# Side-chain requirements of a minibinder against an Mce-related protein

The target was a cell entry (Mce) related family protein from Streptomycetaceae, or possibly one domain of it, and the binder was an 84-residue minibinder. All structures and outcomes described here were computed, and none was measured.

Target sequence: MNANPFNLRVIEEFRANGGAVGGEFAGTPLLLLTTRGARSGELRTTPLVYLPDADGRPHVFALNGGAPVAPAWYHNLRAHPESLRVELGGDAFPARAVEVTDPAEYEELWRRQTAAEPKFAAFRERAGRAIPVVRLERRG

Starting binder sequence: MVKNVINYGDKELVGVGGFYAEIGLSEEVDPNLLSKEERKAYVEFLKEEAKKIIKKLKIENPTYIIILEVDDKTEEITYKPEEI

Structure prediction before any mutation:
């Protein structure tokens, strides 16, 4: 469970409306990523902006709003890769994480994400660290 | 979980992960997974986010921010804000 009250409202709206969240997120592609805490073992659900590739597979950026440290969900994902679940639209499925390491694919994903959400460029620069880009694939 | 509080006059504004109430999505940070250097850098980031929020919401006479790191065994870290 996610104890963050700001995220809880988004999660509730997402689930009630088949993945749609209004207001400042109208038209923004969101998914819910559930990970198992690296230290606690507790399940945590985080709403994230995602970018689909040509095959419709979602990608998420461990950007943490430009913070100089990675978000907990990235560490959780690496510690417990077998416990990932994704909610996308009205669908929910166990997922496998594939970190994008090919430089050309990595930079193309950044180009596309920045075109869709221009603030990502400023966040990337501010973070001052290599930002993992993770593709989330259906398992099973 | 890291949370922080901006004090100004008799009021408080509580932020979580650098986001303050009624602002949007936030991503959690587990302070126990950070080095000492990373914790320090993150605290400075949170101070800068607090300054942006103070300006955006036109909060008058901010005094300081307090940053709390909370997990299964509560740890508290207190820092004073830089002047705006």
């Amino acid at each position: 469970m996610n104890a963050n009250p700001f995220n809880l409202r988004v999660i509730e709206e997402f689930r009630a409306n088949g993945g749609a969240v209004g207001g400042e997120f109208a038209g923004t592609p969101l998914l819910l990523l559930t990970t198992r805490g690296a230290r606690s073992g507790e399940l945590r659900t985080t709403p994230l902006v995602y970018l689909p590739d040509a095959d419709g597979r979602p990608h998420v950026f461990a950007l943490n709003g430009g913070a100089p440290v990675a978000p907990a969900w990235y560490h959780n994902l690496r510690a417990h890769p077998e416990s990932l679940r994704v909610e996308l639209g009205g669908d929910a499925f166990p997922a496998r994480a594939v970190e994008v390491t090919d430089p050309a694919e990595y930079e193309e994903l950044w180009r596309r994400q920045t075109a869709a959400e221009p603030k990502f460029a400023a966040f990337r620069e501010r973070a001052g660290r290599a930002i993992p880009v993770v593709r989330l694939e259906r398992r099973g | 979980m890291v949370k922080n509080v901006i004090n100004y006059g008799d009021k408080e504004l509580v932020g979580v992960g650098g986001f303050y109430a009624e602002i949007g999505l936030s991503e959690e940070v587990d302070p126990n997974l950070l080095s000492k250097e990373e914790r320090k850098a993150y605290v400075e980031f949170l101070k800068e986010e607090a300054k942006k929020i103070i300006k955006k919401l036109k909060i008058e006479n901010p005094t300081y921010i307090i940053i709390l790191e909370v997990d299964d065994k509560t740890e508290e870290i207190t820092y004073k804000p830089e002047e705006i």

The site included the target's N-terminal segment around N4, F6 and N7, a patch formed by L48, N64, P71 and W73, and the loop from G65 to V69. Target arginines R39, R44 and R126 added positive charge. In the starting model, a long binder loop that included residues 25 to 34 ran across this surface, while the binder's first helix lay against the target's G65 to V69 loop. Each mutant was made from the best design so far and compared with it.

## The first helix and the outlying loops

The swap F45I replaced a ring on the binder's first helix that rested against target G66, A67, P68 and R126. For this mutant, binding was predicted to deteriorate sharply. The binder could no longer be placed with confidence, which suggested that a β-branched side chain was a poor substitute for a flat ring lying on exposed loop backbone.

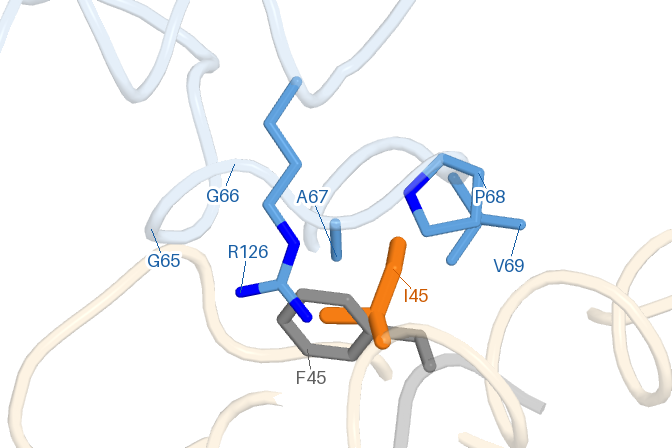
F45I overlaid on the earlier pose, with the old side chain in gray, the new one in orange, and target G65 to V69 and R126 in blue. Dashes in these pictures mark polar contacts in a single prediction; the text goes by what most predictions agree on, which may be fewer bonds.

D72L changed a binder loop aspartate that had no consistent partner on the target. The computed call was that binding stayed about level. The leucine reached target R44, but this contact apparently added little, and the aspartate was retained.

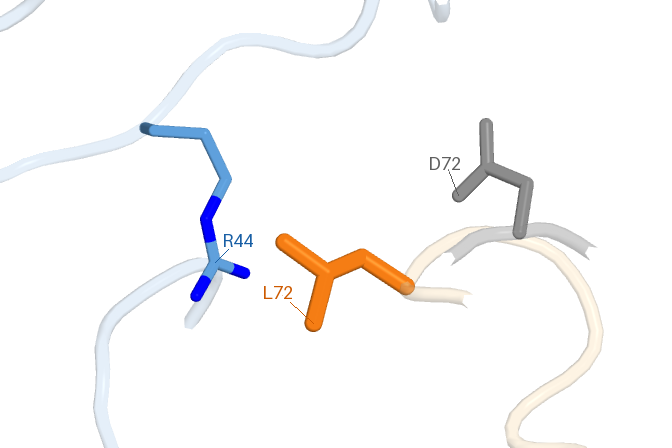
D72L beside target R44, with the old binder overlaid on the new pose.

G24V added a side chain to a binder loop glycine that only grazed target F6, E24 and F25. After the swap, the binder showed a gain in predicted affinity, and this mutant became the best design so far. The valine merely brushed target F6 and K119, but the pose shifted, bringing binder V16 against target A3 and binder Y20 against target F6. The benefit may therefore have come from repositioning.

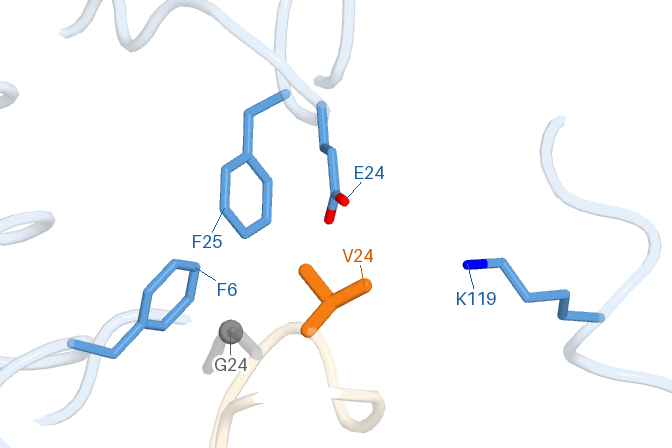
G24V with target F6, E24, F25 and K119.

V16Y put a large aromatic residue in place of the binder loop valine that touched target A3. Its modelled effect on binding was strongly unfavorable. The tyrosine found no steady partner, and the binder moved: its E28 and D71 gained hydrogen bonds to target N7 and S40, while its Y20 left target F6 and its L25 left target V10 and F25. The lost hydrophobic packing plausibly outweighed the polar gains.

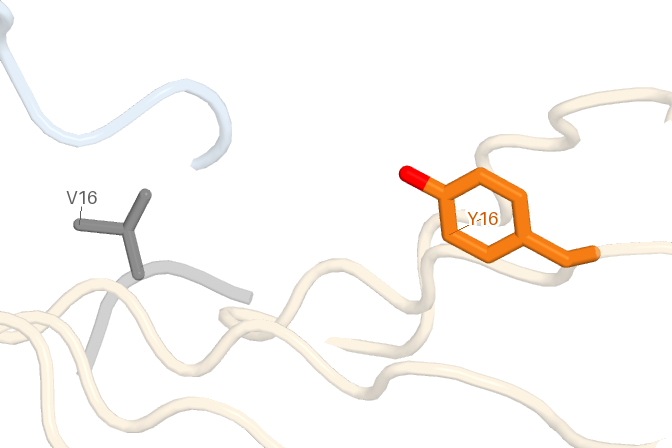
V16Y, with the old binder overlaid on the new pose.

## The central loop and its flanks

E27S shortened a binder loop glutamate that lay among target L48, N64 and P71 and hydrogen-bonded to W73. Binding was expected to weaken greatly. No reliable pose emerged, probably because serine was too short to occupy the patch and accept a hydrogen bond from the tryptophan's indole NH.

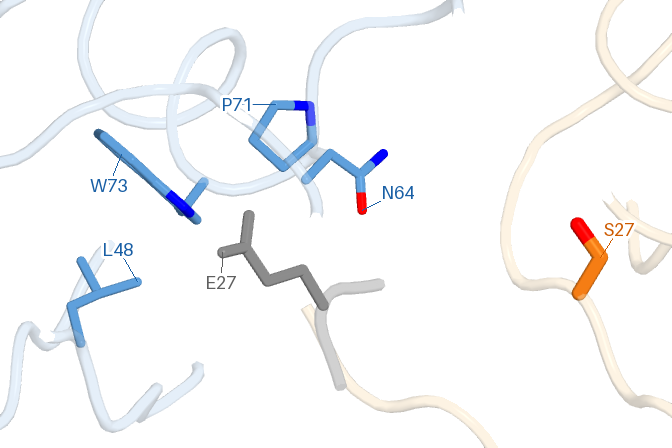
E27S overlaid on the earlier pose, with target L48, N64, P71 and W73.

E28Q removed the charge from the neighboring binder glutamate, which formed a salt bridge with target R44 and a main-chain hydrogen bond with target A72. Predicted binding was far down. The main-chain bond survived, but the salt bridge disappeared and the pose shifted, separating binder V16 from target A3 and binder L25 from target V10 and P47. Since glutamine is nearly the size of glutamate, the charge seemed to be what held the loop in place.

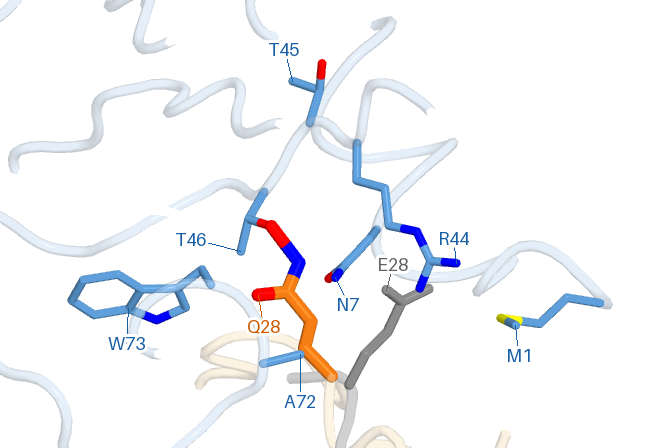
E28Q with target residues including N7, R44, A72 and W73.

S26Y enlarged a binder loop serine that made a backbone hydrogen bond with target N7. The mutant showed a loss in computed affinity. The tyrosine settled against target N4 and P5 in an altered pose. Binder D10, E28 and D71 found new contacts, but binder V16, Y20 and L25 lost target A3, F6 and V10, respectively, suggesting that the ring fitted only by displacing the binder.

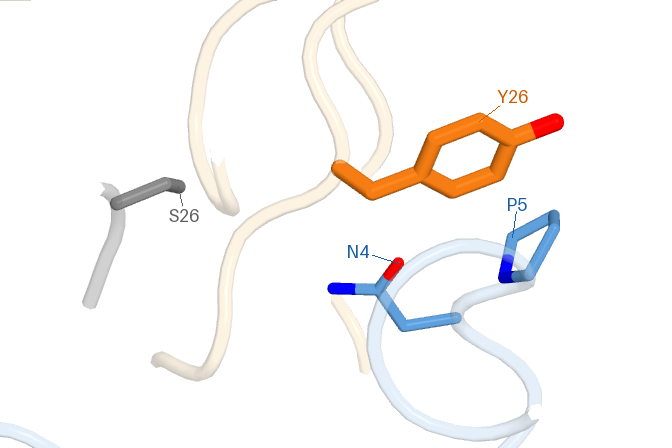
S26Y near target N4 and P5, with the old binder overlaid on the new pose.

The next mutant combined V16Y and L33D, at binder loop positions where valine touched target A3 and leucine touched target R39 and H75. The prediction was favorable, and both swaps joined G24V in the best design so far. Binder Y16 lay against target A3 and made a backbone hydrogen bond with N4, binder D33 kept only the target H75 contact, and binder I23 reached target F25. Because V16Y alone had fared badly on the same background, L33D evidently changed how the tyrosine was accommodated. An aspartate may suit the positive surroundings of target R39, although no salt bridge appeared and L33D was not assessed alone.

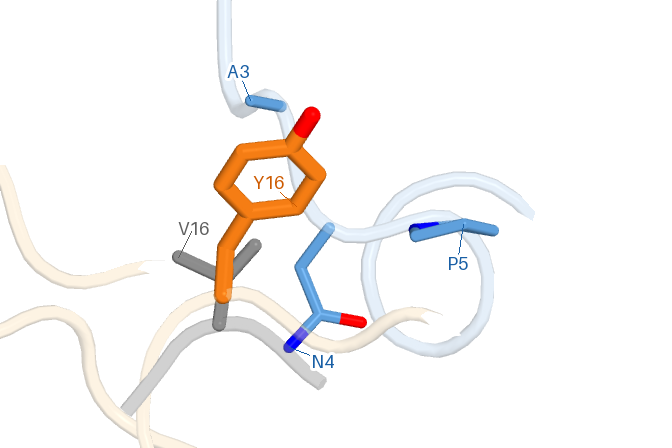
The V16Y swap of the double mutant, with target A3, N4 and P5.

E27D trimmed one methylene from the binder glutamate that contacted target L48, N64, P71 and W73. Binding was predicted to persist essentially unchanged, and the glutamate stayed. Aspartate kept the hydrogen bond to target W73, packed against P71 and W73, and made a backbone hydrogen bond with N64, though binder I23 lost target E24 and F25. The carboxylate thus seemed more important than the exact chain length.

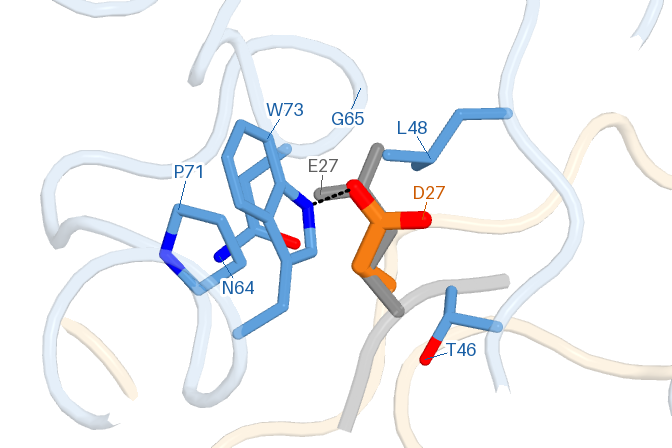
E27D with target T46, L48, N64, G65, P71 and W73.

E27L and K52Y were introduced together, replacing that same glutamate and a lysine on the binder's first helix that sat near the like-charged target R126. The computed call was a steep drop in binding. No dependable pose was obtained, so any relief of charge repulsion went unseen, and this mutant alone could not apportion the loss between the swaps.

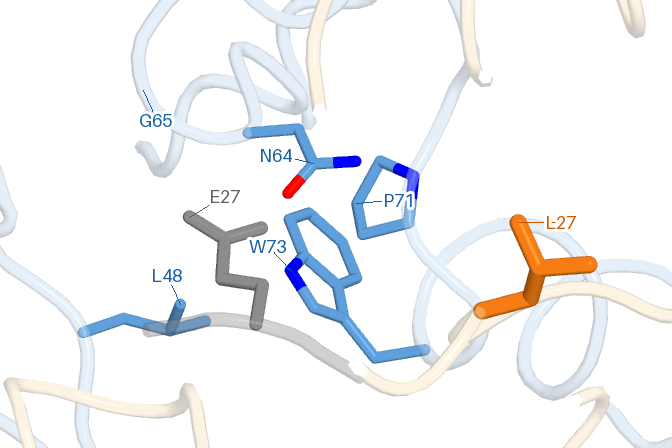
The E27L swap of the double mutant overlaid on the earlier pose, with target L48, N64, P71 and W73.

E28P replaced the binder glutamate that paired with target R44 and hydrogen-bonded to the backbones of target A3 and A72. After this swap, the binder showed a large loss in predicted affinity. Proline only skimmed target A72, and binder Y16 came away from target A3. Lacking both a charge and a backbone NH, proline probably could fill neither of the glutamate's roles.

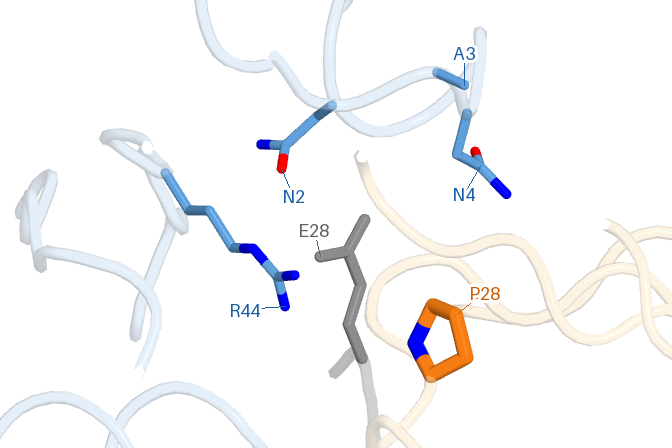
E28P with target N2, A3, N4 and R44.

E27L was then evaluated alone, removing the binder carboxylate that bonded to target W73 beside L48, N64 and P71. The modelled effect was strongly unfavorable. The binder again had no trustworthy placement, so K52Y was not needed to explain the double mutant's loss. Hydrophobic bulk apparently could not replace a charged hydrogen-bond acceptor here.

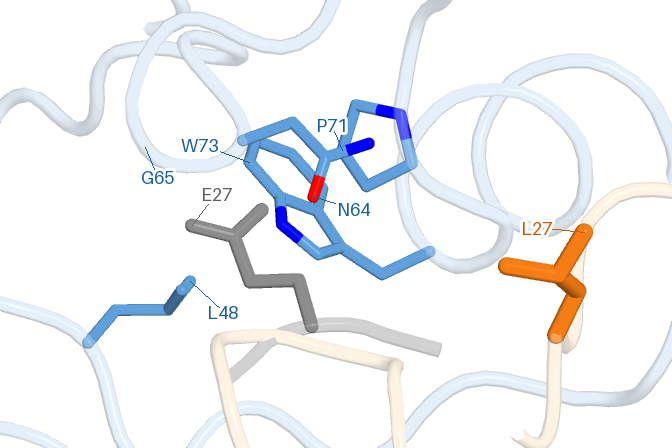
E27L overlaid on the earlier pose, with target L48, N64, G65, P71 and W73.

## The helix face and the entry to the central loop

S26P and F45I together altered the binder serine that hydrogen-bonded to target N4 and N7 and the ring that covered target G66 to P68 and R126. Binding was expected to deteriorate severely. The complex could not be modelled with confidence. F45I had done as much alone on the starting design, so the contribution of proline remained unknown.

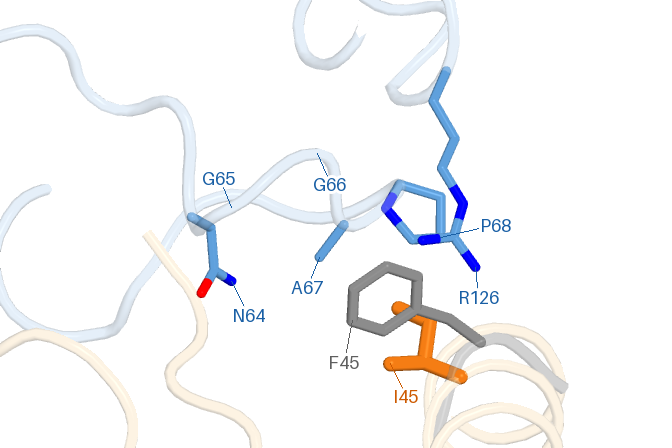
The F45I swap of the double mutant overlaid on the earlier pose, with target N64 to P68 and R126.

F45L exchanged the same binder ring, lying on target G66 to P68 and R126, for a helix-friendly aliphatic residue. Predicted binding fell steeply, and no convincing pose remained. Leucine is not β-branched, so the shortcoming it shared with isoleucine was more likely the absence of a broad, flat face.

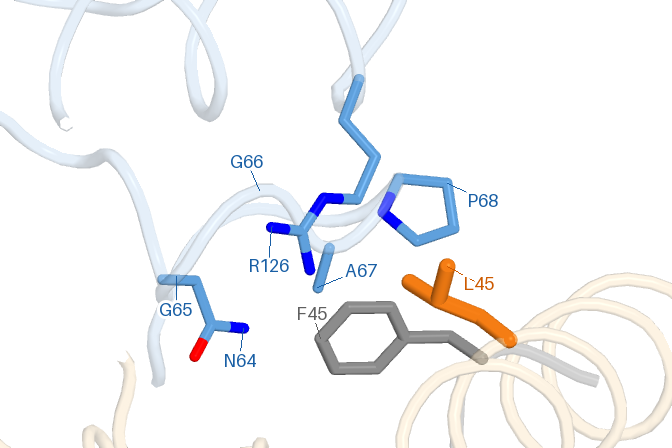
F45L with target N64 to P68 and R126.

V24G restored glycine at a binder loop position where valine had only a glancing contact with target F6. The binder showed a gain in computed affinity, making this the best design so far. Glycine lightly touched target F6 and F25, while binder I23 lost target E24 and F25 and binder E28 lost its bond to target A3. These contacts did not explain the gain. As valine had been preferred before Y16 and D33 were present, the choice seemed to depend on context.

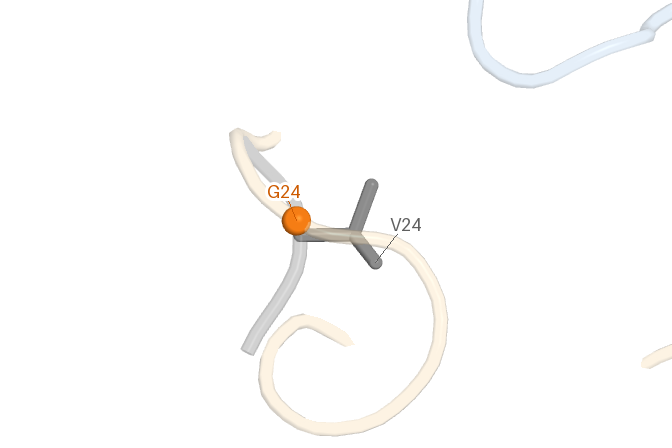
V24G in the binder loop.

F45R placed a positive charge where the binder's phenylalanine met target G66 to P68 and R126. The prediction was strongly unfavorable. No pose could be assigned with confidence, and repulsion from target R126 may have compounded the loss of the ring.

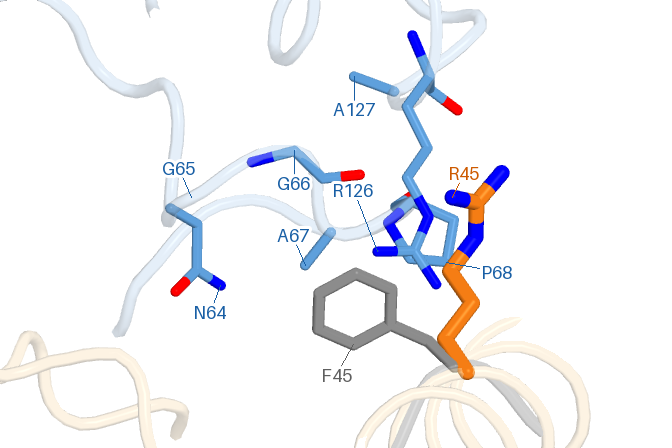
F45R overlaid on the earlier pose, with target N64 to P68, R126 and A127.

F45N substituted a small polar amide for the binder ring on that same target surface. Binding was predicted to weaken greatly. Asparagine still touched target A67 and P68 but no longer reached G66 or R126, and a new contact between binder E22 and target K119 did not compensate. Partial coverage of this surface appeared insufficient.

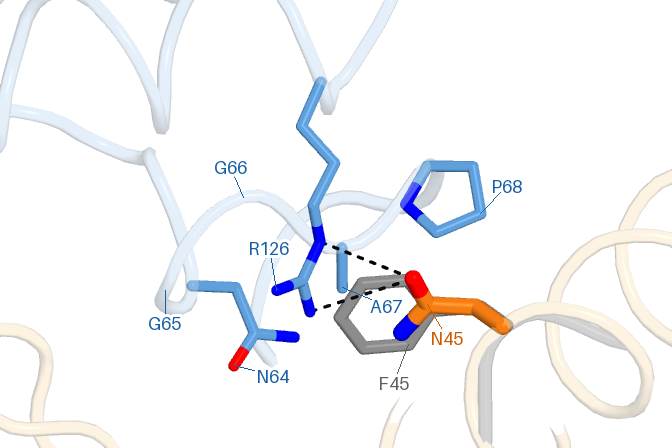
F45N with target N64 to P68 and R126.

## The interface as a whole

The best design overall carried V16Y and L33D, with position 24 back at its original glycine. Its predicted binding ranked far above that of the start, and its interface was modelled with confidence.

Final binder sequence: MVKNVINYGDKELVGYGGFYAEIGLSEEVDPNDLSKEERKAYVEFLKEEAKKIIKKLKIENPTYIIILEVDDKTEEITYKPEEI

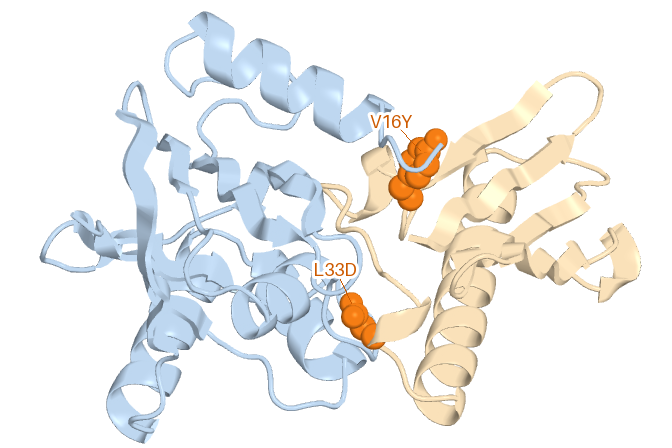
The final complex, with the target in pale blue, the binder in pale orange and the side chains that differ from the start as orange spheres.

The predictions favored a binder built around three positions. Position 45 needed phenylalanine across target G66 to P68 and R126, and the aliphatic, polar and basic replacements tried all fared much worse. Position 27 needed a carboxylate, from glutamate or aspartate, to bond with target W73. Position 28 needed glutamate, pairing with target R44 while its backbone bonded to target A72. Around these, the final model placed binder L25 on target V10, F25, P47 and L48, and binder V29, L34, E38 and Y42 around target V69, although none of these binder residues was varied.

At the binder's periphery, the predictions favored serine over tyrosine at position 26, and Y16 together with D33, with glycine at position 24 once that pair was present. They argued against introducing Y16 alone, neutralizing position 27 or 28, or giving up the ring at position 45.